Redesigning a minibinder against a glutaredoxin

The surface covered by this binder on a glutaredoxin from Bacilli was part helix and part loop. A helical stretch offered isoleucine and leucine side chains beside a positively charged lysine and arginine, while the neighboring loops added valines, a proline and backbone groups available for hydrogen bonding.

Target sequence: MENNILYYSDVCPDTKSFLNELNRLEVRFKSVNITESISNLKEFLAVRDNEAVFNDKKETNQVGIPVLVTEDKEYLFDGEQLRNKFDN

Starting binder, 72 residues: MSEAEREIRRFIRELRRYLEEEARKRGLSPEEVEELLEFLEELFEDLASSDNFDAEHFKAGFKRFVRNFLEE

Predicted complex (target, then binder):
Amino acid sequence: MENNILYYSDVCPDTKSFLNELNRLEVRFKSVNITESISNLKEFLAVRDNEAVFNDKKETNQVGIPVLVTEDKEYLFDGEQLRNKFDN
Amino acid sequence: MSEAEREIRRFIRELRRYLEEEARKRGLSPEEVEELLEFLEELFEDLASSDNFDAEHFKAGFKRFVRNFLEE
């Protein structure tokens, strides 16, 4: 079972590079496209509403995707953060 | 306001009208309709500040999302 979860939308331009980096680092994850269904959107919003790490995103008018939620509950928003967590 | 911004704001107005009417006809949750529309506006505000915003890609993605929602 995958313990990491990727929240993304295929309308976001950053998704492709983020996904390429995840694949390069051979990270295993479940994918949730938050604009595929209202159920997927609700799942993401429940995470976003309950995690303080998203407060800065909200203050800067950012939705907070793409984001990888690791099994140990880290929130990784860009390639540098992915590399810091998974490289080496 | 840029031409791309005016285009998307018109799209959002038209989509809201359409979605509210279709959802009412189908008895879909008004709360979920509002949640979807509020998210659409949030995502637009996020992406519109980007130099690489693609209006057609954004519209296509949200038309698909609305279609999926109405088919549920």

The binder met this surface mainly through its second and third helices. Each design below added changes to the best design so far, and they were kept only if it ranked better. None of these binders was made or tested, so all structures and outcomes are computed predictions.

1. E32D/L43I changed the binder's second helix, where E32 lay against target I38 and formed a salt bridge with target K42, and L43 touched target V11 and V63. The design ranked about the same as the start. D32 kept the bridge and the I38 contact, I43 traded V11 for target C12, and binder F62 picked up V11. Preserving the charge at one site and the nonpolar character at the other probably made the changes tolerable.

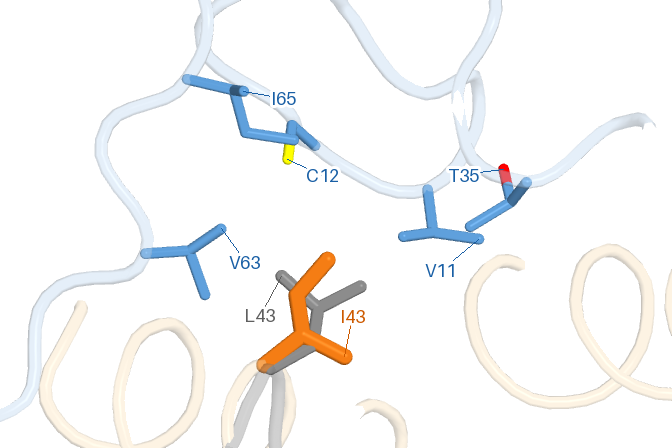
L43I near target V11, C12 and V63, with the old side chain in gray, the new one in orange and target residues in blue. Each close-up shows one of several predicted models, with close polar atoms joined by dashes; the text counts only contacts that most of the models share.

2. E32L/L43E replaced the acid paired with target K42 with a leucine, and the leucine on target V11 and V63 with an acid. It ranked far worse, and the binder could not be placed reliably on the target. Losing the salt bridge or pushing a charge against valines could each have been responsible.

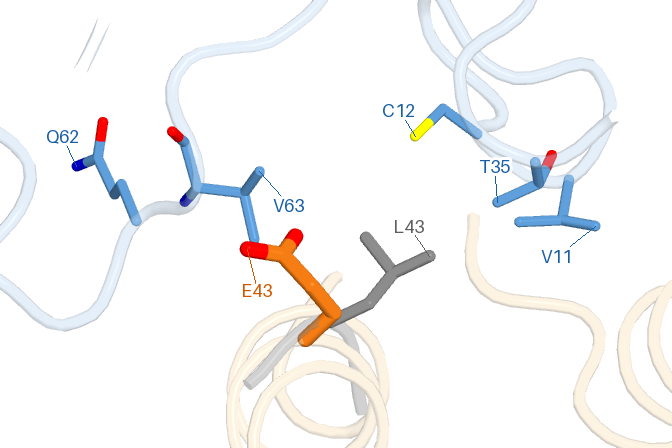
L43E, overlaid on the starting design's pose, near target V11, C12 and V63.

3. E32D/R64K shortened the acid facing target K42 and changed the third-helix arginine that paired with target D10. The ranking hardly moved. D32 held its salt bridge, while K64 made no lasting contact, suggesting that the bridge to D10 contributed little.

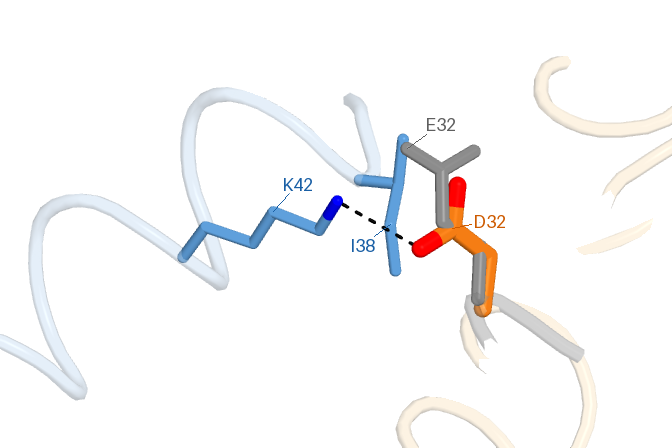
E32D beside target I38 and K42.

4. F39K/F65P replaced two binder phenylalanines: F39 rested on target I34, L41 and V63, and F65 spanned target T35 through I38 as well as L41. This design ranked far worse, with no dependable binding pose. Lysine brought charge to a nonpolar patch, and proline tends to break helices, so either could have done the damage.

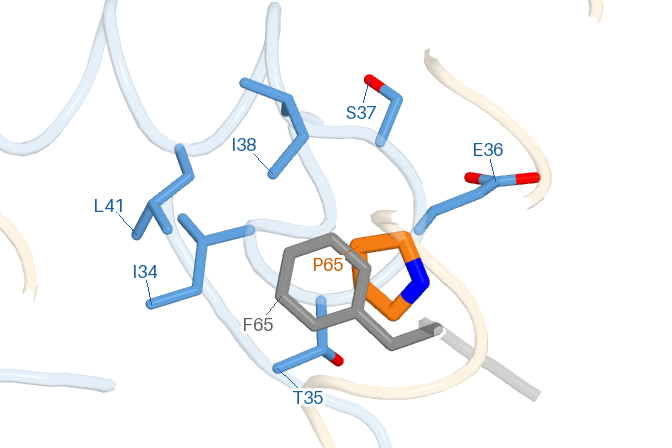
F65P beside target I34 through I38 and L41.

5. F65I/F69I put isoleucines in place of the third-helix ring spanning target T35 through I38 and L41, and its neighbor on target I38. The result ranked far worse. I65 reached only T35, I69 just grazed I38, and binder E32 lost its I38 contact too. Being nonpolar was apparently insufficient without the reach of one or both rings.

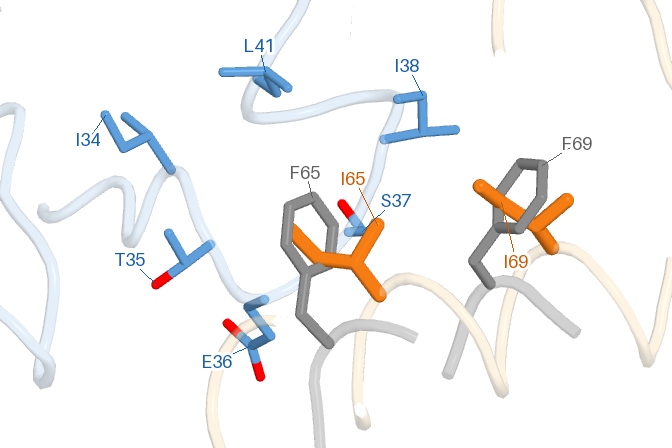
F65I and F69I near target T35, I38 and L41.

6. N52G/H57L changed a binder loop residue resting on target P13 and a third-helix histidine that touched target V11 and hydrogen-bonded to the backbone of target D10. It ranked better and became the best design so far. G52 only brushed P13, and L57 stayed on V11 without the hydrogen bond. Leucine may have suited the valine better, or glycine may have relaxed the loop, but the contacts alone did not explain the gain.

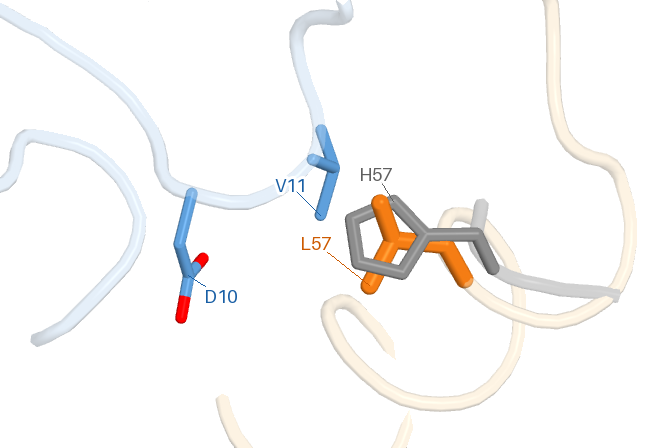
H57L beside target D10 and V11.

7. E32L/D46A removed two acids from the binder's second helix. E32 paired with target K42, while D46 touched target Q62 and hydrogen-bonded to the backbone of target V63. The design ranked far worse, and no trustworthy pose emerged. Both designs containing E32L had now fared this way, which cast suspicion on it, although neither separated it from its companion change.

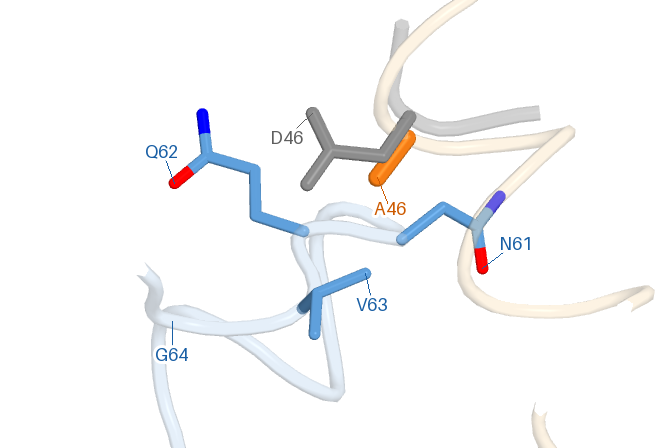
D46A beside the target loop from N61 to G64.

8. E35K/E72Q reversed the charge of a binder residue lying on target K42 and L45, and neutralized the final side chain, which skimmed target S37 and I38. It ranked worse. K35 kept the same neighbors, Q72 had no stable contact, and binder F39 gained target T35. Repulsion between the new lysine and K42 was a plausible cause.

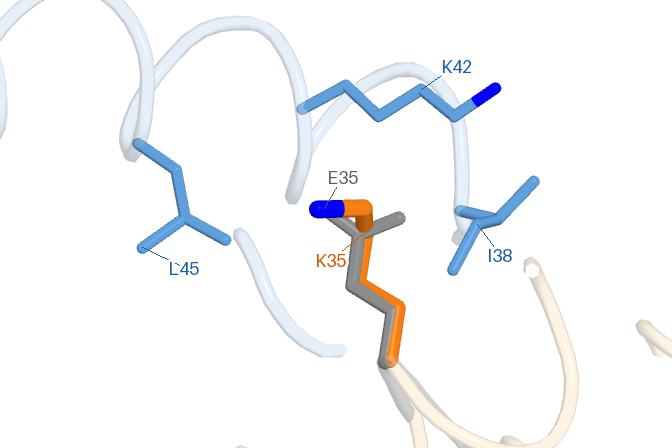
E35K near target I38, K42 and L45.

9. E35Y/E42L replaced the glutamate on target K42 and L45, along with another that touched target V63 and formed a salt bridge with target R48. The pair ranked worse. Y35 spread across target I38, L41, K42 and L45, L42 lay on target N61 and V63, and binder E32 lost I38. The bulky tyrosine may have crowded E32, or the missing bridge may have mattered.

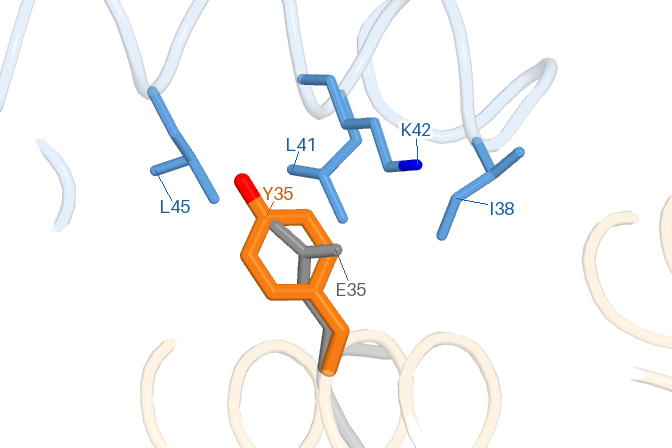
E35Y near target I38, L41, K42 and L45.

10. E35I/F62M changed the same glutamate on target K42 and L45, plus a third-helix phenylalanine touching target T35. This design ranked better, and both changes were carried forward. I35 now sat against target I38, and M62 reached target V11 as well as T35. A compact nonpolar partner for I38 and a flexible chain able to reach V11 could each have helped.

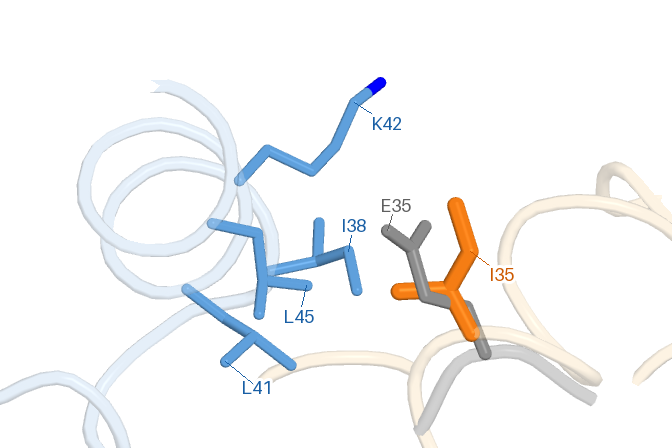
E35I near target I38, L41, K42 and L45.

11. E42L/A48K replaced the binder's salt-bridge partner for target R48 and a second-helix alanine with no regular target contact. It ranked better, becoming the best design so far. L42 settled against target N61 and V63, K48 stayed clear of the target, and binder L47 gained contact with target P13. Nonpolar contact with the loop may have outweighed the lost bridge, though an indirect effect of K48 was possible. In hindsight, tyrosine looked the likelier problem in design 9.

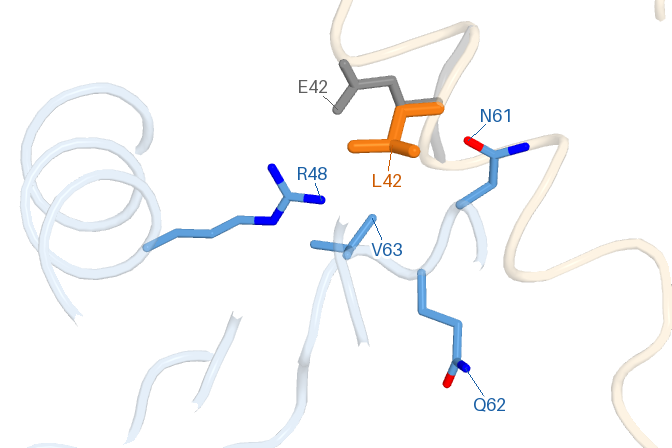
E42L near target R48, N61 and V63.

12. E32D/S50D shortened the acid on target I38 and K42 and changed a binder loop serine that lightly touched target P13. The ranking was essentially unchanged. D32 kept both interactions, while D50 pressed on P13 but came near target D14. The closer contact and the like-charge repulsion may have offset each other.

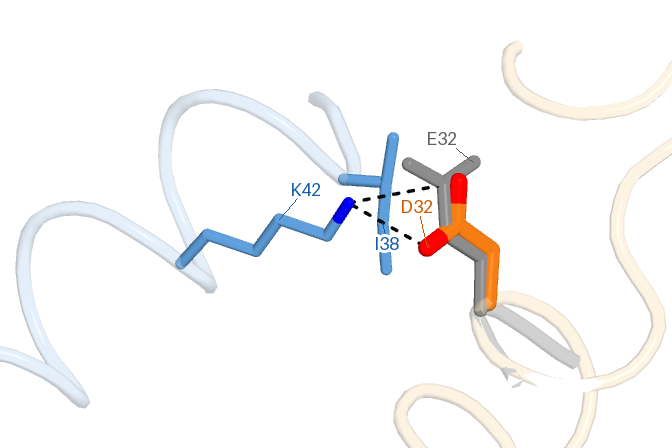
E32D with target I38 and K42.

13. E32D/G61T combined the same shortening beside target I38 and K42 with a change to a third-helix glycine that grazed target V11. It ranked about level with the best design so far. D32 behaved as before, T61 met target T35, and binder L43 and F58 gained V11. Meanwhile, binder L47 lost target P13, M62 lost V11, and R64 lost its bridge to target D10, so the gains and losses seemed to balance.

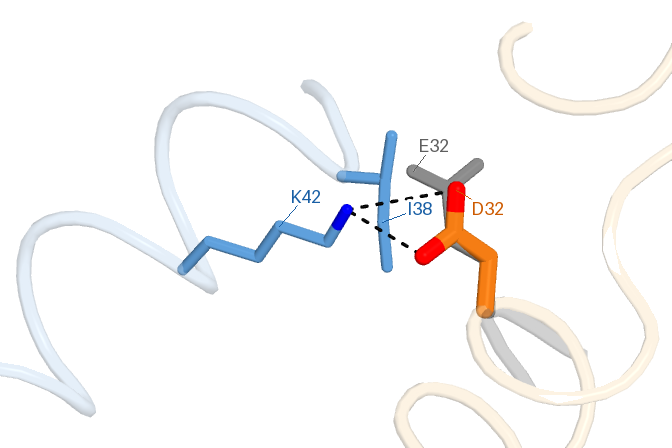
E32D next to target I38 and K42.

14. I12L/S50D changed a first-helix residue away from the interface and the serine at the edge of target P13. The design ranked neither better nor worse. L12 remained out of contact, and D50 again lay on P13 close to target D14, probably making the same trade as before.

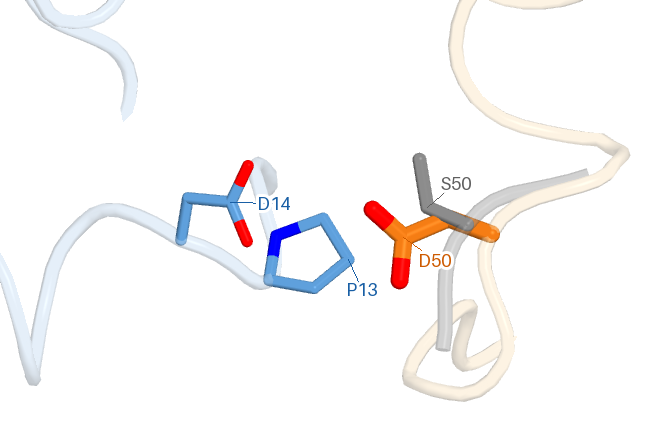
S50D beside target P13 and D14.

15. E20Y/E21R replaced two first-helix glutamates, neither in regular contact with the target. It ranked about the same. The new side chains did not engage the target either, which likely explained why a sizable shift in charge mattered so little.

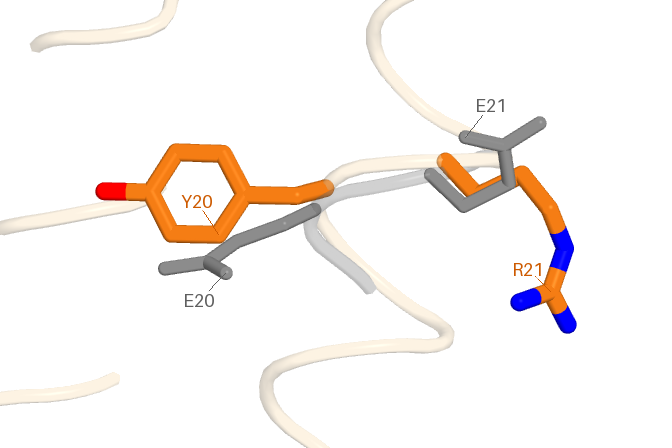
E20Y and E21R, with no target residue close enough to show.

16. S50D/K63R changed the serine skimming target P13 and a third-helix lysine with no lasting target contact. The ranking held steady. R63 found no partner, and D50 once more sat on P13 near target D14. With three different companions, S50D had shown no net benefit.

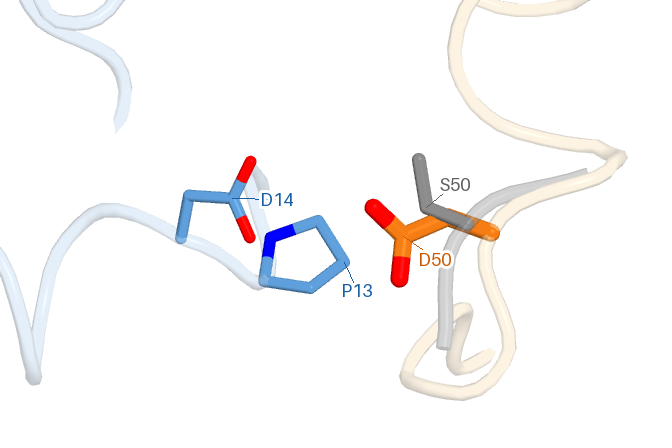
S50D near target P13 and D14.

17. L36M/D46N changed a second-helix leucine that brushed target I38 and L41, and the aspartate that lay on target Q62 and V63 and hydrogen-bonded to the V63 backbone. This one ranked worse. M36 made fuller contact with I38, and N46 kept its neighbors but lost the hydrogen bond. Binder L43 also lost V63, and L47 lost target P13. A charged aspartate generally accepts a backbone NH hydrogen bond more strongly than asparagine, making D46N the likelier cause, consistent with design 7.

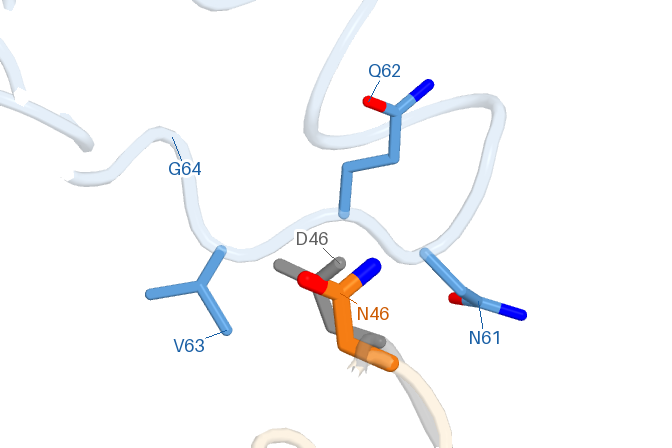
D46N beside target N61, Q62, V63 and G64.

18. E32D/E38D shortened two second-helix glutamates, the first on target I38 and K42 and the second without a target partner. It ranked much like the best design so far. D32 preserved its interactions and D38 made none, suggesting again that either acid could serve at position 32.

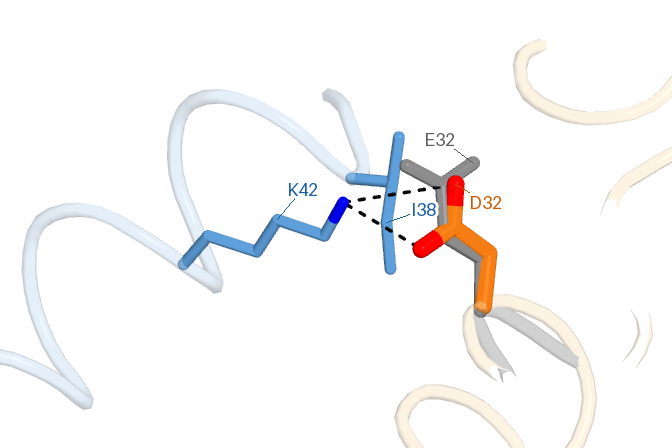
E32D alongside target I38 and K42.

19. F53P/F65L replaced a binder loop phenylalanine that just reached target P13 and the ring covering target T35 through I38 and L41. The design ranked far worse. P53 made no stable contact, L65 retained only T35 and S37, and binder L47 lost target V11 and C12, although L43 gained V11. Proline may have distorted the loop, but leucine's failure to reach I38 and L41 echoed isoleucine's in design 5.

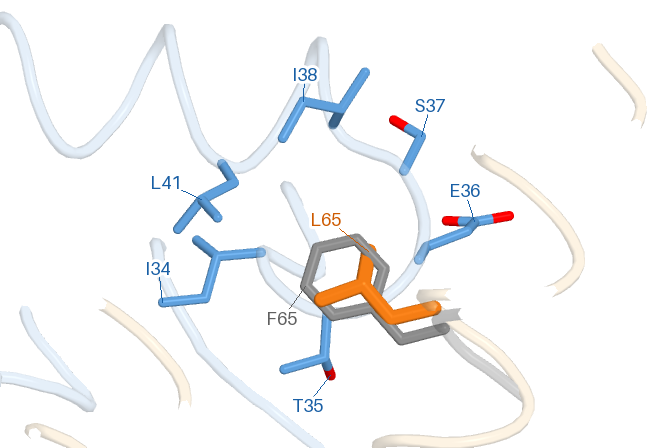
F65L near target T35, S37, I38 and L41.

Design 11 was the best overall. It carried E35I/E42L/A48K/N52G/H57L/F62M, ranked far better than the start, and had a confidently predicted interface.

Final binder: MSEAEREIRRFIRELRRYLEEEARKRGLSPEEVEILLEFLELLFEDLKSSDGFDAELFKAGMKRFVRNFLEE

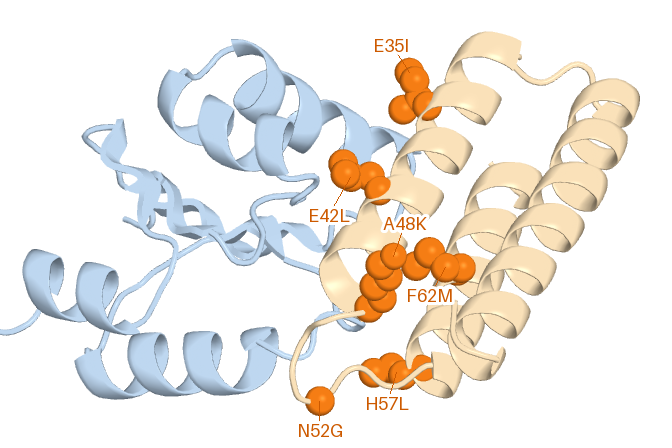
The final complex, with the target in pale blue, the binder in pale orange and side chains that differ from the start as orange spheres.

Against this target, the predictions favored an aromatic core: binder F39 on target I34, L41 and V63, F65 across target T35 through I38 and L41, and F69 on target I38. The evidence was strongest for F65, since every design replacing it ranked far worse, though always with a second change. Around the rings, they favored nonpolar side chains, with binder I35 on target I38, L42 and L43 on target V63, and L47, L57 and M62 around target V11.

They also favored two binder acids: glutamate or aspartate at 32 for target K42, and aspartate at 46 for the backbone of target V63. The salt bridges to target D10 and R48 appeared dispensable. As far as paired changes could show, the things to avoid were neutralizing those two acids, shrinking the core rings, placing charge at binder 39 or 43, putting lysine or tyrosine at 35, and introducing proline at the interface.